The target is PqqD from Actinomycetes, a peptide chaperone in pyrroloquinoline quinone biosynthesis. The site is a helical stretch and its neighboring loops, and the binder is an antibody Fv, numbered sequentially along each chain. Nothing here is measured in an assay: all structures and effects on binding are model predictions.

Target sequence: MERPVLGRGVRLIYDKTRQTHVVLHPEGVLVPNRTAVSVLELCDGVTTVPGIAEALGATYAGVREEEVGAVLARLAENGVVRWT

Starting Fv: VH: QVQLQQSDAELVKPGASVKISCKASGYTGKVLFFHWVKQKPEQGLEWIGYIRTNTGTTKYNEKFKGKATLTADKSSSTAYMQLNSLTSEDSAVYFCKMVHPNYWGQGTTLTVSS VL: DIVMTQSQKFMSTSLGNRVSVTCKASQNLEFHVAWFQQKPGQSPKTLIYSLSKRKSGVPDRFTGSGSGTDFTLTINNVQSEDLAEYFCQQNLLHPLTFGGGTKLEIK

Backbone model:
């Protein structure tokens, strides 16, 4: 099972000026949408993709695992997450 | 020993307030969400809401707005629920839970008695 | 709010039998259904999430099924440790809501 973690040098922080979360990485700042923020917060290197979907579904209601998987695939392509 | 430990049972008078704690210990990951659930023997389980520990953001079941106030201390991995203006209808067992990994606290029994 | 109805409050069965606990929702849930087990004197625990996905560590004799508004938790080869109350829950919309529970007795 794939276990996502933030990419090397990548951080997710709350930006008080923008009043939203941002992704800091070596090449700049990205403003992720709310779904991506929620997924990224569970990218701890030990939680599987199904586990992330379960946790989000138990909290936010209406969550689909395939959508979580698609968000993660896109984040990995952009170097925001990596697989362990 | 992964564990959610809740504060001890409470016996209180109508009109009082109570604050129930829930502490996570033994986890290697972050506890981002604490949920709270009320259980009465004849009324089953009711979802009260959740708190997101790193921001303090909450979501409440409308039924419990004004009754319950959720707070958290992320440095100690502890969530709190305050229940105000207590009546006999608030007598129940209250559970905290985390959603990943899926653990429930042992429950805190609240008895509101005149 | 979405109402979850478990019309049978009590069920009785024998060891080794198959039992089905049913739950009806007031609207279509697709797969946004979970099942919980609560043994006497204990906290609830998750058995099934996303309609039919078994939580890690849950025996494969527990299965979830259903569609639309009708959902079933099936327990095959009932064991003595299955003495518990079983709750369905919807997580399609907030507030999250539970069924009223079904207590399983094993004679």

At the start, heavy-chain F33, H35 and Y50 gather around target T59, with the two aromatics also reaching target Y60. The light chain follows the target's G57 to R64 segment, and salt bridges form with target E41, E54, R64 and E65. Each mutant is built from, and compared with, the best design so far, the incumbent.

The first mutant combines heavy-chain G29→R, F33→H and Y50→M with light-chain Y49→K, and predicted binding is reduced. F33 and Y50 had rested against target T59 and Y60, and Y49 against target E54, while G29 had no stable contact. Losing that aromatic surface may be the cost, but the model cannot place this mutant reliably, so its new contacts are unknown.

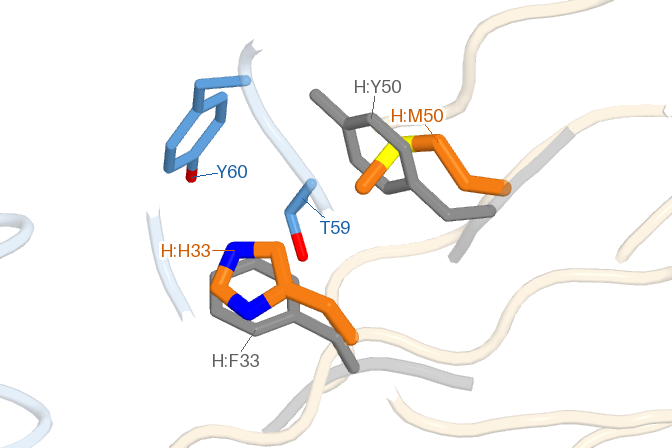
Heavy-chain F33→H and Y50→M, overlaid on the earlier pose beside target T59 and Y60, with old side chains gray, new ones orange and target residues blue. Each close-up shows one of several predicted models, with close polar atoms joined by dashes; a bond that most other predictions lack is treated as absent in the text.

Light-chain K55→H with H94→F is far inferior by the score. In the incumbent, K55 in CDR-L2 pairs with target E54, and H94 in CDR-L3 hydrogen-bonds to the target T59 backbone. A mostly neutral histidine is a poor substitute in a salt bridge, and phenylalanine has no polar side-chain atoms. Again no dependable pose emerges, and either edit could be responsible.

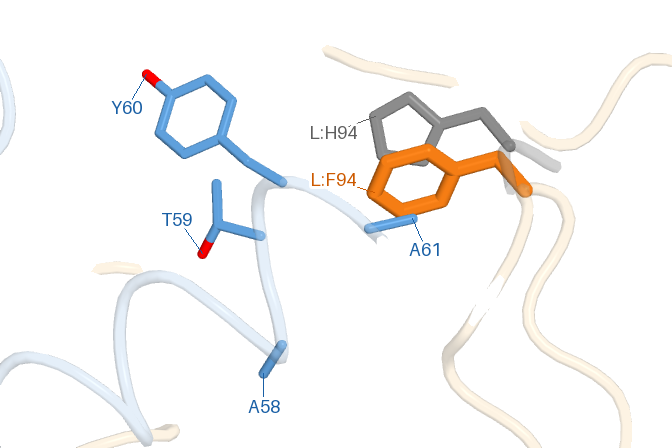
Light-chain H94→F near target A58, T59, Y60 and A61.

With light-chain F31→E alone, predicted binding is improved, and this mutant becomes the incumbent. The CDR-L1 phenylalanine had lain against target R64, whereas the glutamate only grazes it. Contacts therefore don't explain the gain, though a negative charge near an arginine plausibly helps.

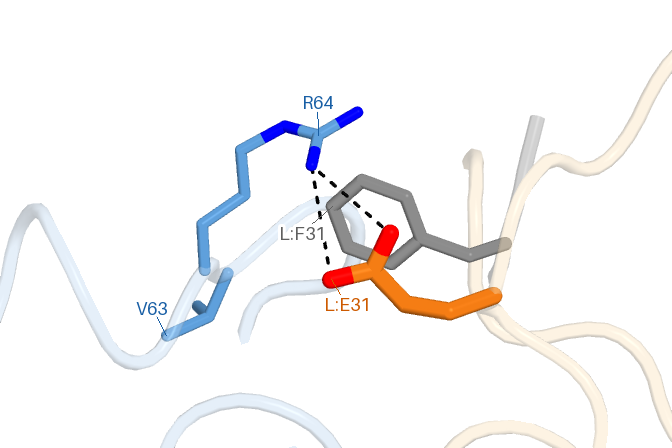
Light-chain F31→E beside target V63 and R64.

Heavy-chain Y50→R plus N54→Q, both in CDR-H2, is much less likely to bind, by the model. Y50 had covered target T59 and Y60, and N54 had hydrogen-bonded to target E41. A flexible cation may suit that patch less than a flat ring, and glutamine moves the amide outward, but the pose is too uncertain to check either idea.

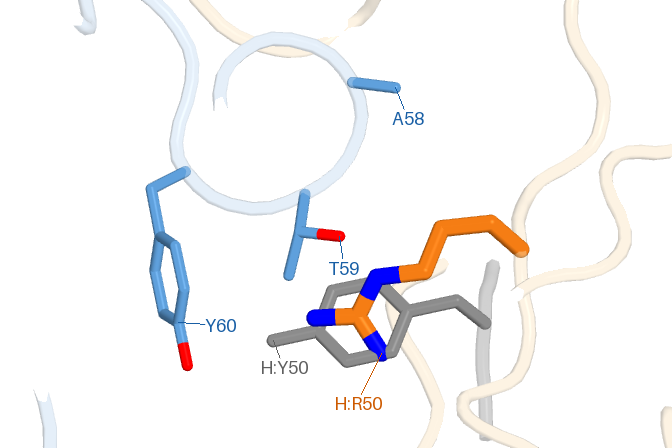
Heavy-chain Y50→R near target A58, T59 and Y60.

The light-chain pair Y49→V and K53→Q is computed to be unfavorable. Valine at framework position 49 still touches target E54, with less surface to offer. Glutamine gives up the lysine's salt bridge to target E65 and finds no lasting partner. The missing charge is the more visible loss, although the edits aren't separated.

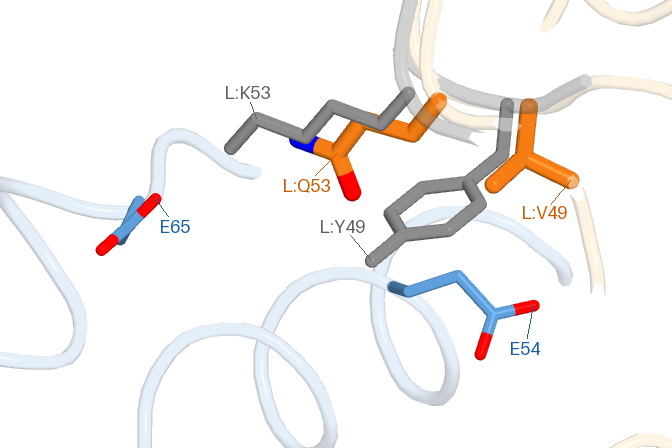
Light-chain Y49→V and K53→Q with target E54 and E65.

Next come heavy-chain R52→K and light-chain L96→F. Predicted binding is greatly improved, and both edits pass into the incumbent. Lysine keeps the salt bridge to target E41. In CDR-L3, leucine had only brushed target A58 and A61, while phenylalanine lies across the whole A58 to A61 stretch. Better filling of that space is the likely explanation, though the lysine may contribute.

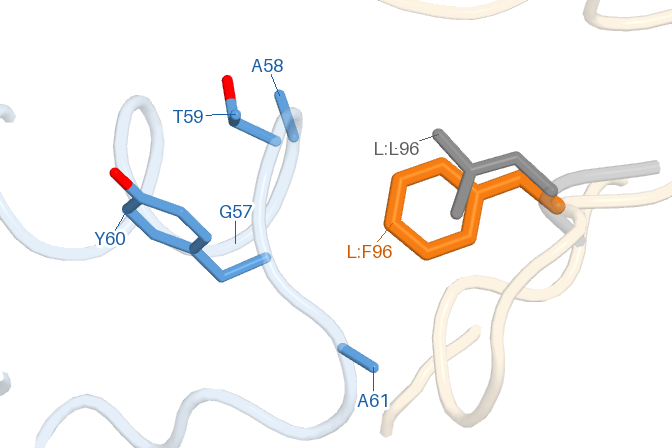
Light-chain L96→F with target G57, A58, T59, Y60 and A61.

Light-chain H94→R is strongly unfavorable in the computation. Arginine preserves the hydrogen bond to the target T59 backbone but loses histidine's packing against target Y60 and A61. Since this is the only edit, the hydrogen bond is evidently not enough, and a compact ring seems to fit better than a long charged chain.

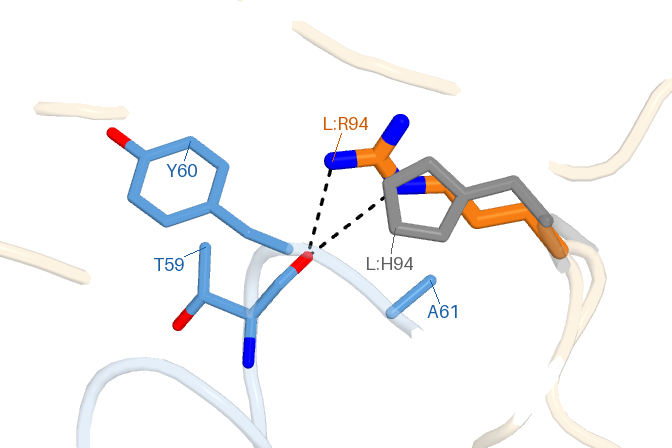
Light-chain H94→R near target T59, Y60 and A61.

Pairing light-chain L92→E with H94→F leaves predicted binding sharply reduced. Position 92 keeps its backbone hydrogen bond to target G62. F94 retains the packing on target Y60 and A61 but drops the bond to T59. Farther off, heavy-chain H100 loses its hold on target L42 and its hydrogen bond to T47, while heavy-chain Y27 and K30 pick up the target's D44 to T47 loop. The Fv may be settling differently, and the loss can't be pinned on one edit.

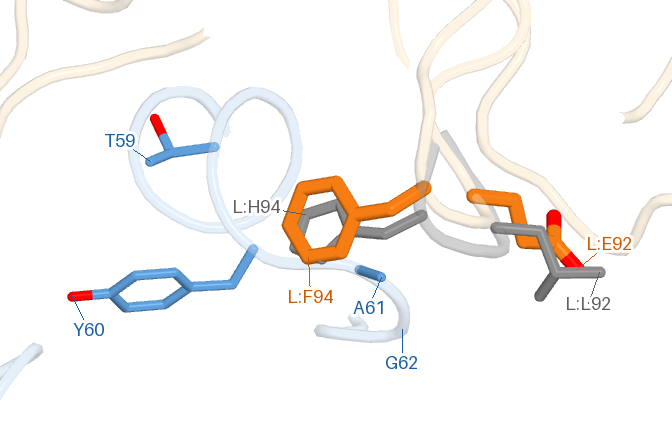
Light-chain H94→F and L92→E with target T59, Y60, A61 and G62.

A mutant carrying light-chain Y49→P, N91→P, L93→Q and F96→K is, by the score, far inferior. P49 still meets target E54, and position 93 remains peripheral. Proline 91, which has no backbone NH or polar side chain, loses asparagine's hydrogen bonds to target G57 and G62. K96 bonds to the backbone of target G57 and Y60 but gives up most of the ring's packing. Light-chain E31 also loses a salt bridge it had by now formed with target R64. The new polar contacts apparently don't repay the disruption.

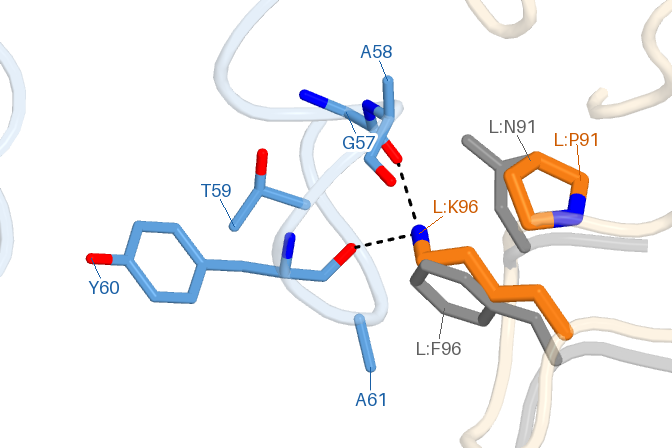
Light-chain F96→K and N91→P near target G57, A58, T59, Y60 and A61.

For heavy-chain F33→L with Y50→F, predicted binding is essentially unchanged, and the incumbent stays. Leucine in CDR-H1 holds target T59 but no longer reaches Y60, while F50 covers both, as tyrosine did. This suggests that the hydroxyl is dispensable and that a sizable aliphatic group can serve at 33.

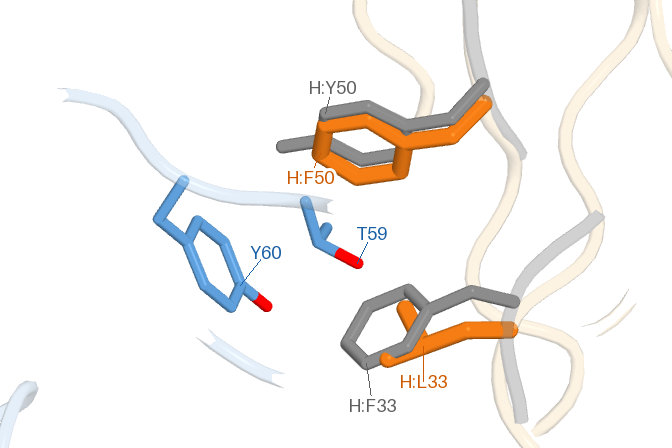
Heavy-chain Y50→F and F33→L beside target T59 and Y60.

Heavy-chain F33→T and K52→H together make the Fv less likely to bind, by the model. The small threonine hardly reaches target T59, and histidine replaces the salt bridge to target E41 with a hydrogen bond. Heavy-chain Y50 also slips off target Y60, and heavy-chain N54 loses its bond to E41. Reduced bulk and lost charge are both plausible causes.

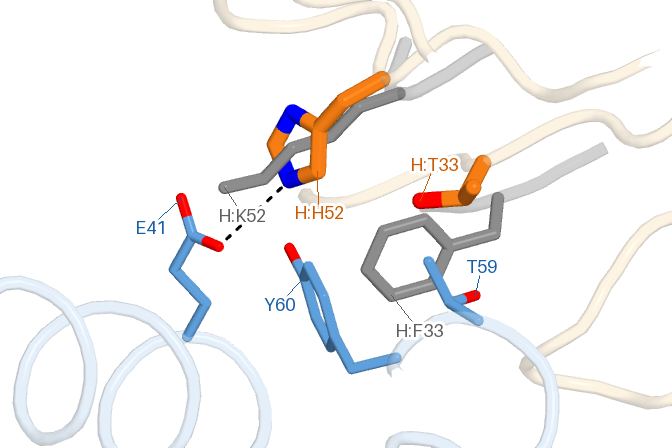
Heavy-chain K52→H and F33→T with target E41, T59 and Y60.

Heavy-chain V99→L and H100→P, combined with light-chain K53→R and L92→E, are computed to be favorable, and all are carried forward. In CDR-H3, L99 keeps target A55 but leaves A58. P100 keeps the packing on target L42, T47 and A55 without histidine's hydrogen bond, and may stiffen the loop. R53 preserves the bridge to target E65, and E92 the backbone bond to target G62. Heavy-chain Y27 and K30 engage the target's D44 to T47 loop, but they also did so in the earlier, poorer L92→E mutant, so the contacts offer no clear explanation.

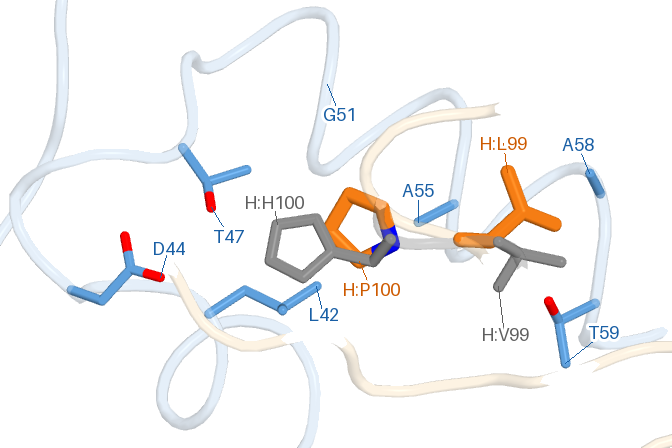
Heavy-chain H100→P and V99→L among target L42, D44, T47, G51, A55, A58 and T59.

With heavy-chain L99→N and N102→D, predicted binding is greatly reduced. N102 had hydrogen-bonded to target E54, and aspartate now sets a negative charge beside that glutamate. N99 still touches target A55, but puts a polar amide against a methyl group. Repulsion and poorer hydrophobic packing probably both hurt.

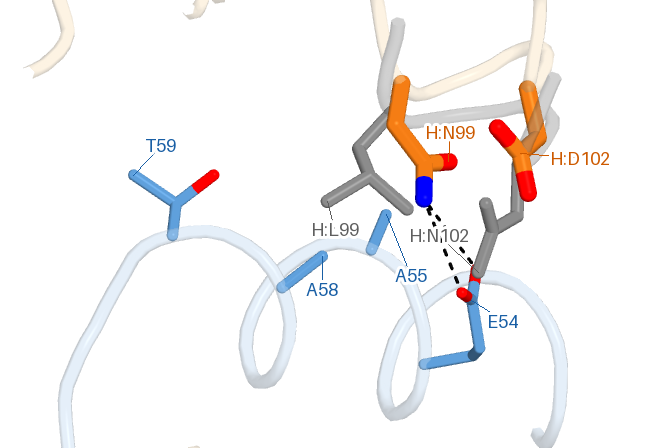
Heavy-chain L99→N and N102→D near target E54, A55, A58 and T59.

Light-chain E30→D is about level with the incumbent by the score and isn't kept. The shorter acid still bridges to target R64, although light-chain H32 loses its packing on target G57 and R64. Charge seems to matter more than length here.

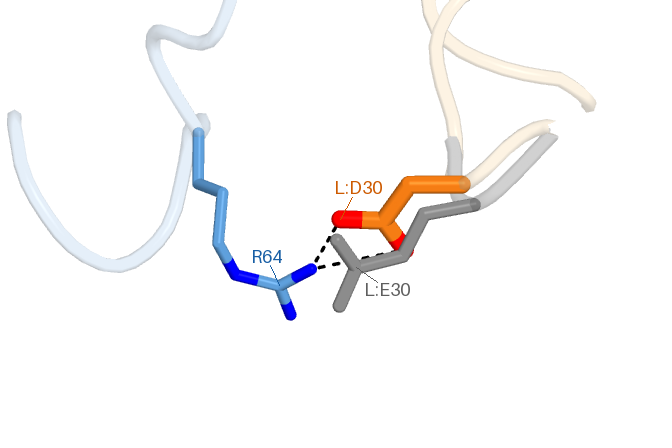
Light-chain E30→D beside target R64.

Light-chain E30→D together with H94→F also leaves predicted binding about unchanged, so the incumbent stands. The bridge to target R64 persists. F94 loses the hydrogen bond to target T59 but packs against Y60 as well as A61, and light-chain N91 regains a backbone bond to target G62. Phenylalanine is thus tolerated in this background, so its earlier poor showings may reflect the accompanying edits or the surrounding sequence.

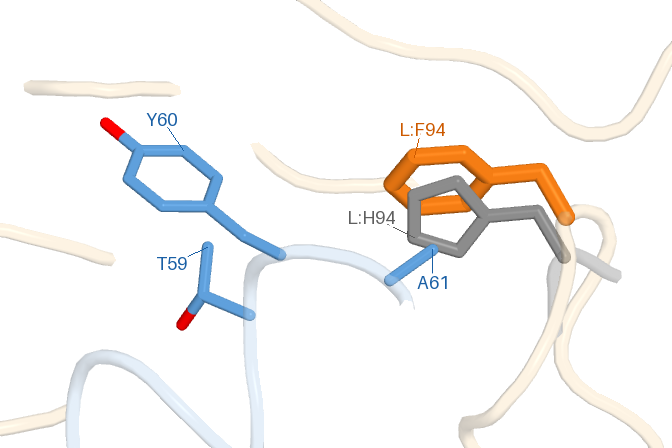
Light-chain H94→F with target T59, Y60 and A61.

Heavy-chain Y27→N with Y50→F is computed to be roughly neutral and is not adopted. N27 stays against target V46 but loses the hydrogen bond to T47, and heavy-chain K30 lets go of target D44. F50 again covers target T59 and Y60. Those outer hydrogen bonds appear expendable, though new heavy-chain packing on target L42 and E54 may compensate.

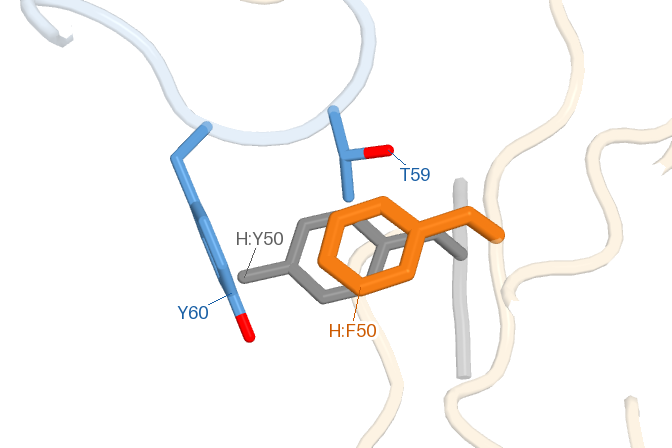
Heavy-chain Y50→F beside target T59 and Y60.

The best design overall carries heavy-chain R52→K, V99→L and H100→P, and light-chain F31→E, K53→R, L92→E and L96→F. Its predicted binding is greatly improved over the start, and the model is confident in its interface.

Final Fv: VH: QVQLQQSDAELVKPGASVKISCKASGYTGKVLFFHWVKQKPEQGLEWIGYIKTNTGTTKYNEKFKGKATLTADKSSSTAYMQLNSLTSEDSAVYFCKMLPPNYWGQGTTLTVSS VL: DIVMTQSQKFMSTSLGNRVSVTCKASQNLEEHVAWFQQKPGQSPKTLIYSLSRRKSGVPDRFTGSGSGTDFTLTINNVQSEDLAEYFCQQNELHPFTFGGGTKLEIK

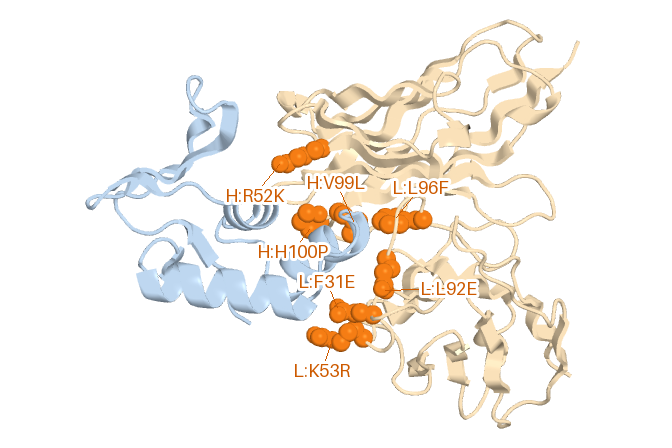
The final complex, with the target pale blue, the binder pale orange and side chains that differ from the start as orange spheres.

The predictions favor a binder that covers target A55 to A61 with rings and hydrophobic side chains. That means phenylalanine at light-chain 96, tyrosine or phenylalanine at heavy-chain 50, a bulky nonpolar residue at heavy-chain 33, and an aliphatic one at heavy-chain 99. Light-chain 94 suits histidine, with phenylalanine acceptable in some settings, and light-chain N91 is worth keeping for its bond to the target backbone.

Around that core, the model prefers complementary charges: heavy-chain 52 positive for target E41, light-chain 55 and 53 positive for target E54 and E65, and light-chain 30 and 31 acidic near target R64. Avoid arginine at light-chain 94. Evidence from combined edits also argues against an acid beside target E54, neutralizing the salt bridges, proline at light-chain 91, and small or charged replacements for the rings around target T59 and Y60.